# Mutating a minibinder against an anti-sigma-factor antagonist

The starting design is a 65-residue minibinder with two helices, and the prediction cannot place it reliably on its target, an anti-sigma-factor antagonist from Sphingomonadaceae. All structures and outcomes described here are computed, not measured in an experiment.

Target sequence: MIWAASSSARGPVGRPAGDIGDDAREAFLVHLREGVAAAAAGDGEFVVDLSAVEHISATALMALTIARKEAITSDVKIVLARPNPAIREVLEISRYQLIFDIVDDLDADGG

Starting design: LTEDQKFFIKLQDENQKLAKEEVKIYKKLYKKAGGALREFARKRIKLHKRQYRVKELYKKIIRSQ

The predicted pose of the binder on its target:
């Protein structure tokens, strides 16, 4: 897994690339926590751009859930952006659309 | 299990309870409906049952960590 950090009009953007497998879980959570901290210092929105993600594991889904729990305590909203159709199906099966805003555009208002 | 793992497993348990309740609702709709509404109910039943099975797998994977 490769991670690219950037900024958008909404705030910090993290863009993981490739497979977020069990071996990437720890690094993924570290990057998520860094993005949440950056958003907490700003306007309270952290965008995770999923457009380059090809696979996401159960342990990566757990890392997202942990990051969300921590983000709530810091008044940060995590937005999941641009999942491909396969990743979108995984998110729907996992019921993640109930706890995350999922958007098709980095600049879209997910609120 | 760590506190984070316990939290995740509890979340899966709560979502599974909801999935069971939704299956019951859509089975009742399926019995009464026809046409497109019946097909919608059938697809919702299938989805919620699959969500239940996936959550069992997630819990098993996390507990094996």
């Amino acid at each position: 897994m490769i991670w690219a950090a950037s900024s958008s009009a909404r705030g910090p953007v993290g863009r993981p690339a490739g497979d977020i497998g069990d071996d990437a879980r720890e690094a993924f959570l570290v990057h998520l926590r860094e993005g949440v901290a950056a958003a907490a210092a700003g306007d309270g929105e952290f965008v995770v751009d999923l457009s380059a993600v090809e696979h996401i594991s159960a342990t990566a889904l757990m890392a997202l859930t942990i990051a969300r729990k921590e983000a709530i305590t810091s008044d940060v909203k995590i937005v999941l952006a641009r999942p491909n159709p396969a990743i979108r199906e995984v998110l729907e099966i996992s019921r993640y659309q109930l706890i995350f805003d999922i958007v098709d555009d980095l600049d879209a208002d997910g609120g | 299990l760590t506190e984070d793992q316990k939290f995740f497993i509890k979340l899966q348990d709560e979502n599974q309870k909801l999935a069971k309740e939704e299956v019951k609702i859509y089975k009742k709709l399926y019995k009464k409906a026809g046409g497109a509404l019946r097909e919608f109910a059938r697809k919702r039943i299938k989805l919620h049952k699959r969500q239940y099975r996936v959550k069992e797998l997630y819990k098993k994977i996390i507990r094996s960590q």

Each trial mutates the parent sequence, meaning the best design so far, and is judged against it. Mutations always belong to the binder.

## Trial 1: F8W and R50K

F8W enlarges an aromatic side chain in helix 1, and R50K exchanges one positive residue for another in helix 2. Neither original residue has a known partner on the target. Scoring the pair suggests poorer binding. The binder still has no reliable position, so contacts cannot explain the result, and both mutations are dropped.

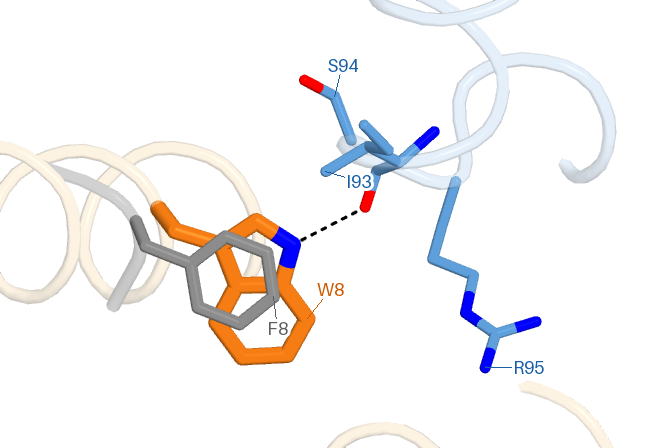
F8W near target I93, S94 and R95, with the old binder laid onto the new pose, the old side chain in gray, the new one in orange and target residues in blue. The close-ups each come from a single predicted structure, whose polar contacts are dashed; only those that persist from model to model count as bonds in the text.

## Trial 2: R50K

Here R50K is examined alone, again with no established contacts for the arginine. Predicted binding is diminished, and the placement stays uncertain. Keeping the charge is evidently not enough, and this mutation may account for some of the loss in trial 1. R50 stays.

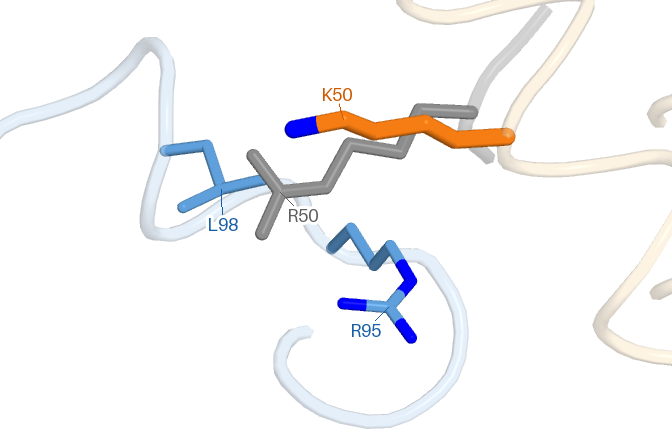
R50K near target R95 and L98, with the old binder laid onto the new pose.

## Trial 3: Q51Y

Q51Y puts an aromatic ring in place of a helix 2 glutamine whose partners are undefined. Its predicted effect on binding is negative. No dependable pose emerges to show why, and Q51 is retained.

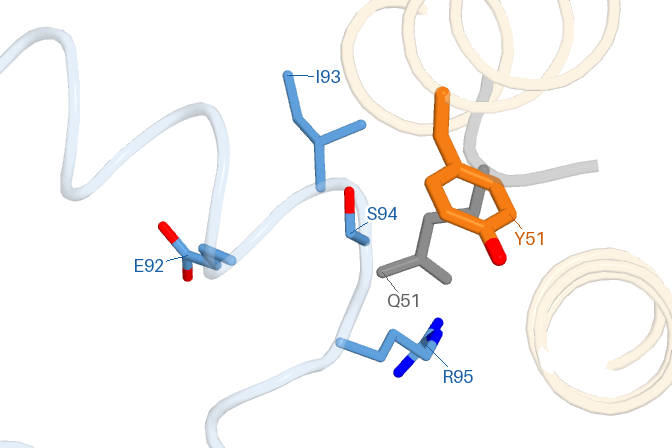
Q51Y with target E92, I93, S94 and R95.

## Trial 4: N15Q

N15, in helix 1, has no assignable contacts, and N15Q lengthens it by one methylene group. Scoring N15Q suggests better binding to the target. The binder now takes a defined position, with Q15 grazing target S94, R95 and I99. The extra reach may bring the amide to this surface, although such light contacts are a thin explanation. N15Q enters the parent sequence.

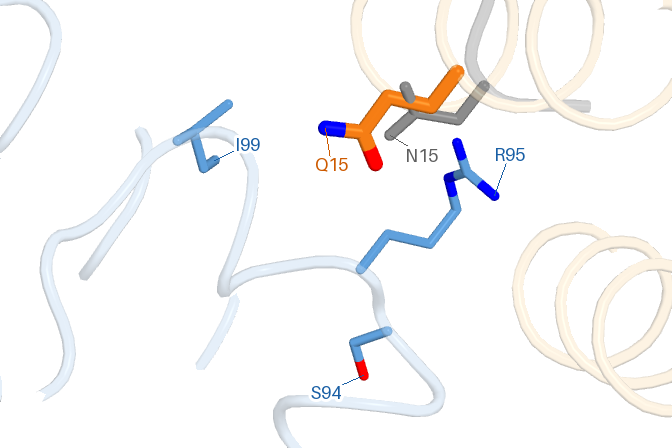
N15Q with target S94, R95 and I99.

## Trial 5: R53S

Here R53S is examined, shortening a helix 2 arginine that makes no lasting contact with the target. Predicted binding is greatly diminished, and the pose becomes uncertain. Serine favors helices less than arginine does, so the cost may lie in the binder's own fold. R53 is kept.

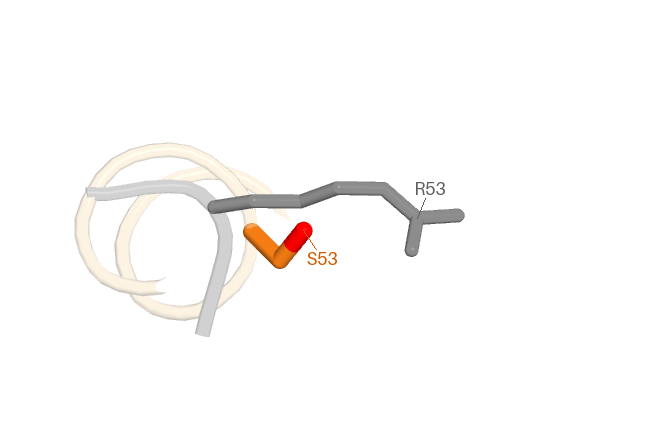
R53S, with the variant laid onto the earlier design's pose and no target residue close enough to draw.

## Trial 6: D4E and L11Y

In helix 1, D4 rests against target I66 and L11 against target T65. D4E lengthens the acid, and L11Y introduces a phenol ring. The computed effect of the pair on binding is negative. The binder loses its defined position, and neither mutation can be singled out as the cause. The parent sequence stands.

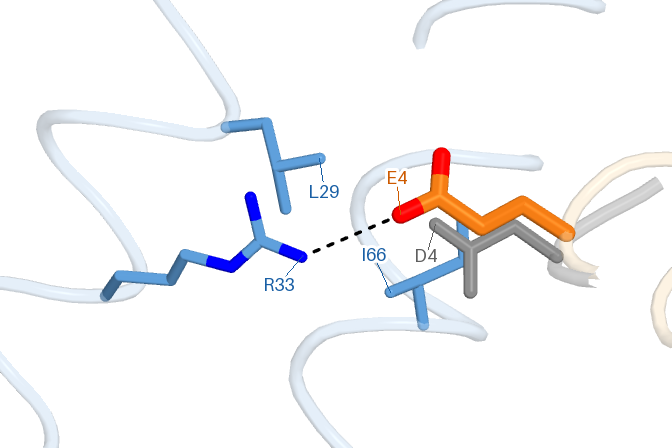
D4E with target L29, R33 and I66.

## Trial 7: Q5E and L11Y

Q5E places a charge on a residue that lies against target M62, while L11Y again replaces the leucine beside target T65. Scoring this combination suggests poorer binding, with no reliable pose. Trials 6 and 7 share L11Y, but neither isolates it. Both mutations are set aside.

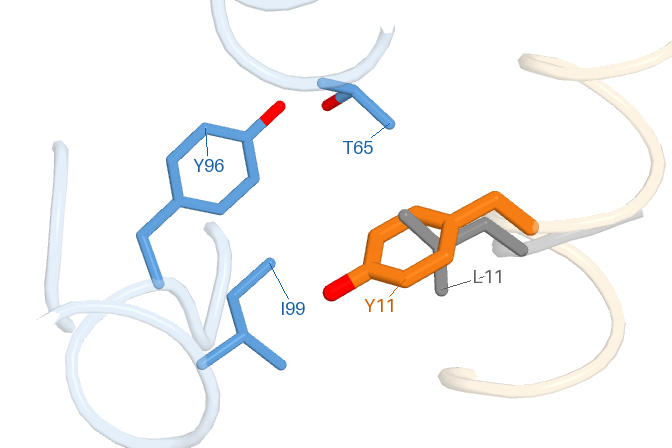
L11Y with target T65, Y96 and I99.

## Trial 8: Q5E

Here Q5E is examined by itself, at the contact with target M62. Modelled binding is diminished, and the placement is again unresolved. Glutamate has nearly the shape of glutamine, so the likely problem is a charge beside the nonpolar methionine. Q5E alone could explain the loss in trial 7, and Q5 remains.

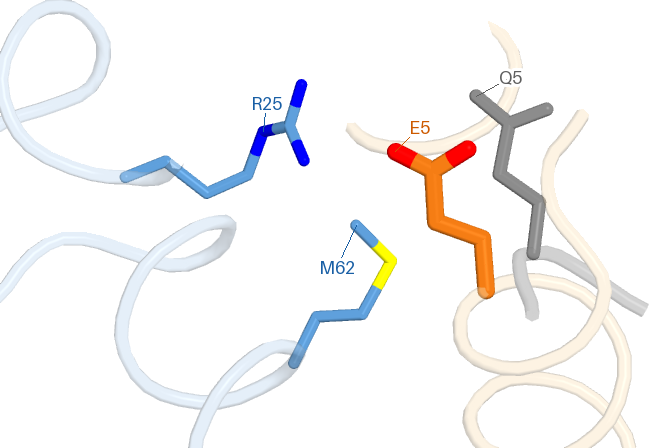
Q5E near target R25 and M62, with the variant laid onto the earlier design's pose.

## Trial 9: D4E and D13K

D4E extends the residue touching target I66, and D13K reverses a helix 1 charge that has no regular target partner. Their predicted effect on binding is strongly negative, and no trustworthy pose remains. The longer acid may fit poorly, or the reversal may upset the binder's own charge balance, but the trial cannot separate the two. Neither is kept.

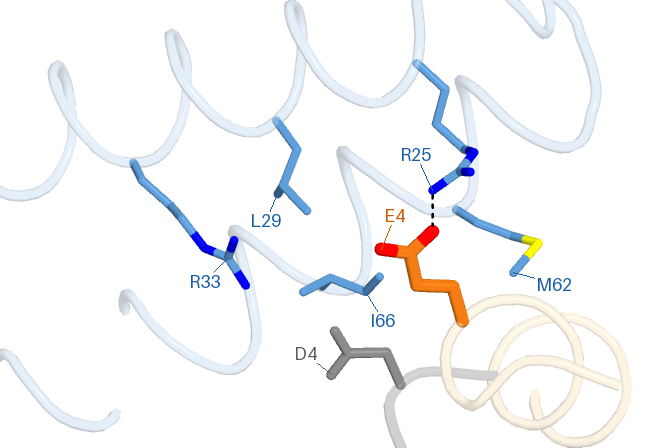
D4E with target R25, L29, R33, M62 and I66.

## Trial 10: Q12L

Q12, in helix 1, makes no consistent target contact in this parent sequence, and Q12L makes it nonpolar. Scoring Q12L suggests poorer binding. The variant cannot be placed with confidence, so the contacts offer no explanation. Q12 stays.

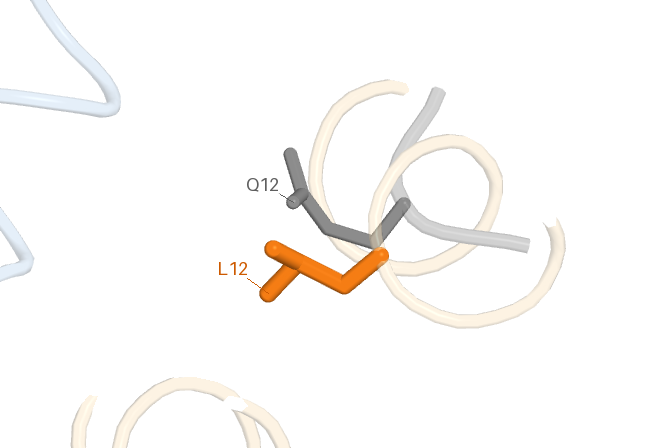
Q12L, with no target residue near enough to be drawn.

## Trial 11: L47K and K55L

Here L47K and K55L are examined together in helix 2. L47 only brushes target I93, while K55 hydrogen-bonds to the backbone of target S94 and lies against target R95. Predicted binding is enhanced.

K47 has no persistent target contact, whereas L55 packs against target I93 and S94. Elsewhere, binder F8 gains contact with target L61, and binder Q15 both packs against and hydrogen-bonds to target R95. Binder R50 leaves target I93, and binder Q51 loses its hydrogen bonds to target R95 and the E92 backbone. Leucine plausibly suits the nonpolar I93, but the gain belongs to the pair, and both join the parent sequence.

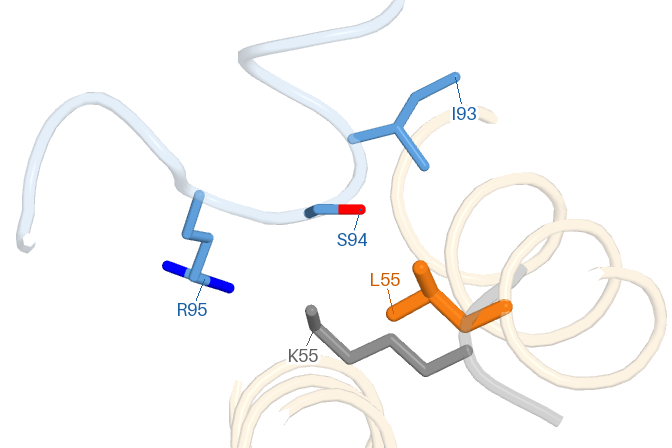
K55L with target I93, S94 and R95.

## Trial 12: L18W

L18, in helix 1, rests on R95 in a loop of the target, and L18W gives it a broad indole ring. The predicted effect on binding is strongly positive. W18 touches the same arginine, so the gain probably reflects a better contact with an existing partner: a flat, electron-rich ring can cover more of an arginine and attract its positive charge. L18W is carried forward.

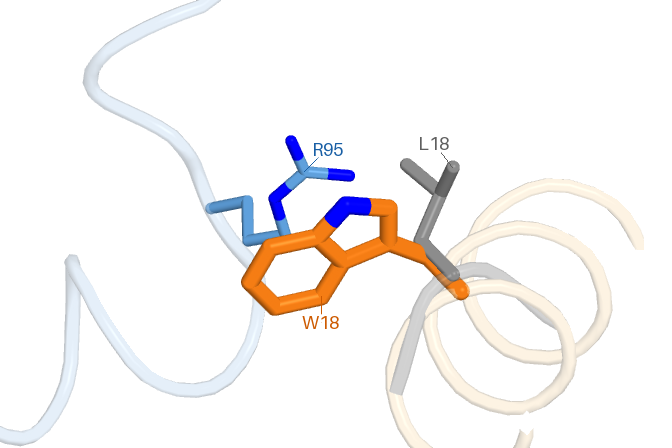
L18W with target R95.

## Trial 13: W18E

W18E replaces the ring on target R95 with a negatively charged side chain. Scoring W18E suggests poorer binding. E18 scarcely reaches the arginine. Binder F8 loses target L61, binder Q12 loses a hydrogen bond to target S94, and binder Q51 trades its bond to the target's I93 backbone for bonds to the E92 backbone and R95. Binder R50 returns to target I93. The ring thus appears to help hold the wider arrangement, and W18 is retained.

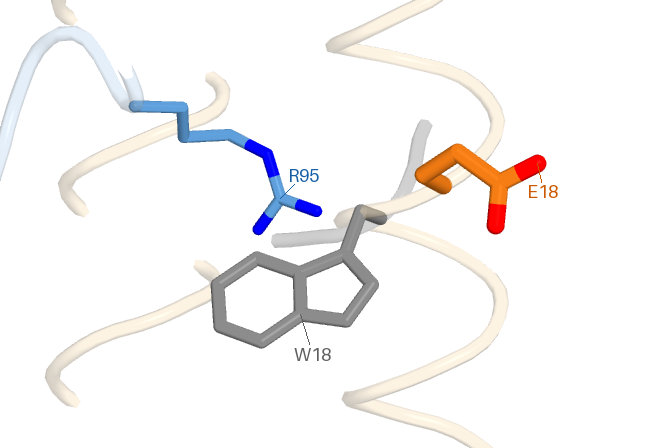
W18E with target R95.

## Trial 14: L11Y

Here L11Y is examined alone, replacing the leucine that touches target T65. Computed binding is enhanced. Y11 hydrogen-bonds to the backbone of target S94 and R95 and packs against target S94, Y96 and I99. Tyrosine seems to suit this site by offering both a ring for packing and a hydroxyl for the backbone. The losses in trials 6 and 7 may have come from the accompanying mutations or from the different parent sequence. L11Y is adopted.

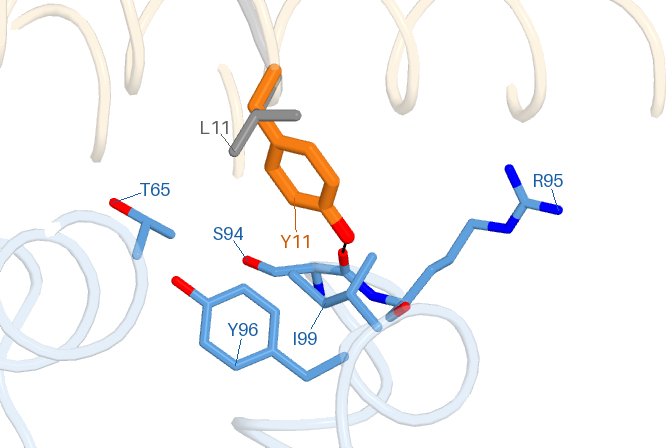
L11Y with target T65, S94, R95, Y96 and I99.

## Trial 15: F8W

F8W enlarges the ring that sits against target L61, M62 and T65. Its predicted effect on binding is essentially neutral. W8 keeps those partners, reaches target A58 and hydrogen-bonds to target Y96, but binder Y11 no longer packs against target S94. The gains and the loss may offset each other, and the parent sequence keeps F8.

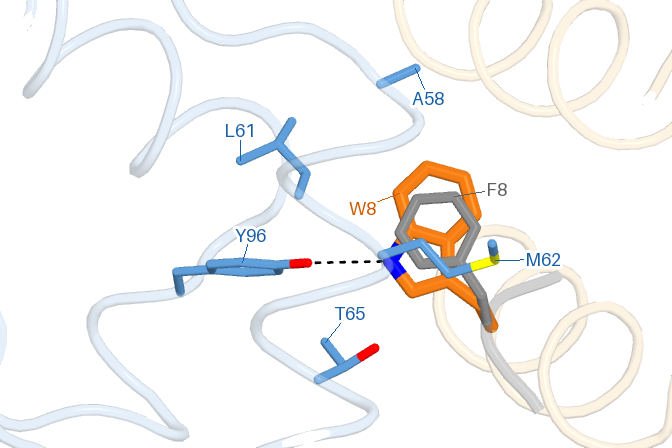
F8W with target A58, L61, M62, T65 and Y96.

## Trial 16: W18E

W18E is now made in the parent sequence carrying Y11, where W18 still lies on target R95. Scoring it suggests much poorer binding. This time E18 packs against the arginine and forms a salt bridge with it, while binder Q15 loses its hydrogen bond to that residue. Charge pairing apparently cannot replace the ring, perhaps because both charged groups must shed water to meet. W18 stays.

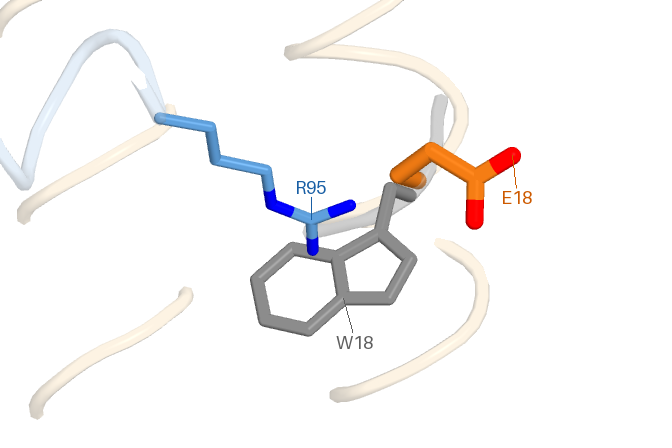
W18E beside target R95.

## Trial 17: F8R

Here F8R is examined, putting a positive charge where phenylalanine meets target L61, M62 and T65. Predicted binding is sharply diminished, and the binder no longer has a settled position. This largely nonpolar patch accommodates phenylalanine or tryptophan but probably offers little to compensate a buried charge. F8 is kept.

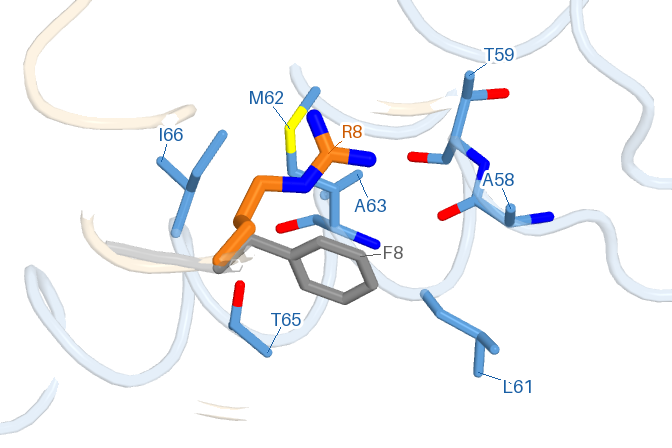
F8R near target A58, T59, L61, M62, A63, T65 and I66, with the variant laid onto the earlier design's pose.

## Trial 18: F7E

F7, in helix 1, leans on target K69, and F7E exchanges its ring for an acid. The modelled effect on binding is about neutral. E7 forms a salt bridge with that lysine, while binder F8 loses contact with target T65. Lysine has both a hydrocarbon stem and a charged tip, which may explain why either partner serves. The parent sequence is unchanged.

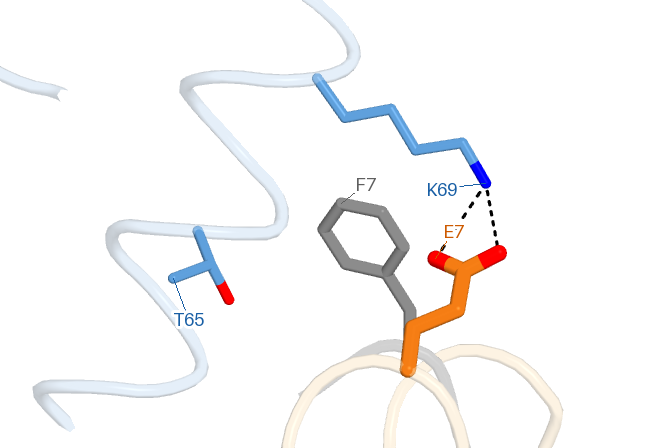
F7E with target T65 and K69.

## Trial 19: I61M

Binder I61, near the end of helix 2, touches target A58, and I61M makes it unbranched and more flexible. Scoring I61M suggests roughly unchanged binding. M61 meets the same alanine, so either nonpolar side chain seems adequate for this contact. I61 remains.

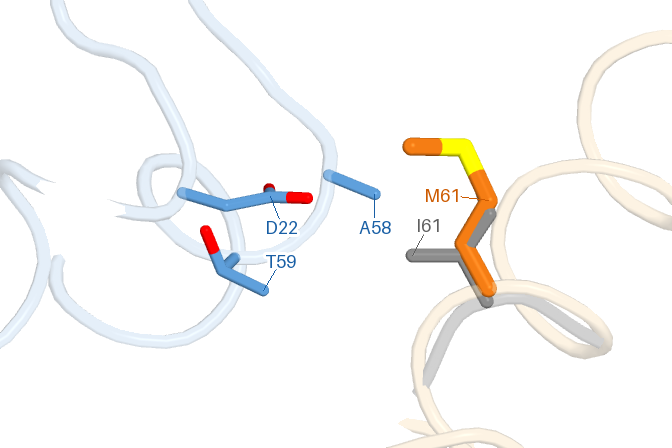
I61M with target D22, A58 and T59.

## The final design and what the target wants

The best design carries L11Y, N15Q, L18W, L47K and K55L. It is predicted to bind far better than the starting design, and its interface is modelled with confidence.

Final sequence: LTEDQKFFIKYQDEQQKWAKEEVKIYKKLYKKAGGALREFARKRIKKHKRQYRVLELYKKIIRSQ

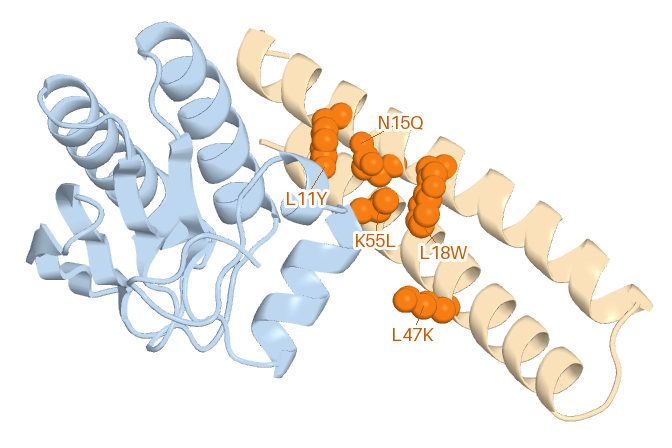
The whole final complex, with the target in pale blue, the binder in pale orange and the side chains that differ from the start as orange spheres.

The predictions favor a binder that covers two parts of the target. Around target I93 to I99, they favor large rings and neutral hydrogen-bonding groups. Binder W18 lies on target R95, binder Q15 hydrogen-bonds to that arginine, and binder Y11 combines packing with bonds to the target backbone. Binder Q12 hydrogen-bonds to target S94, and binder Q51 to the target's I93 backbone. The nonpolar V54 and L55 of the binder also cover target I93, although L55 is tested only alongside K47. Nearby, binder R50 forms a salt bridge with target E89.

Along the target helix from A58 to K69, the predictions favor mostly nonpolar packing. Binder position 8 calls for an aromatic ring against target L61, M62 and T65, with a neutral Q5 beside the methionine. Binder Y58, I61 and I62 gather around target A58, and binder Q65 touches target T59. Binder D4 and F7 meet target K69. There is some freedom here, since glutamate at binder position 7 or methionine at 61 does about as well.

The predictions disfavor arginine at binder position 8, glutamate at 5, and glutamate at 18 even when it forms a salt bridge. In the parent sequences where they are tried, Q12L, R50K, Q51Y and R53S also lower predicted binding, and R53S shows that a residue can matter without steadily touching the target.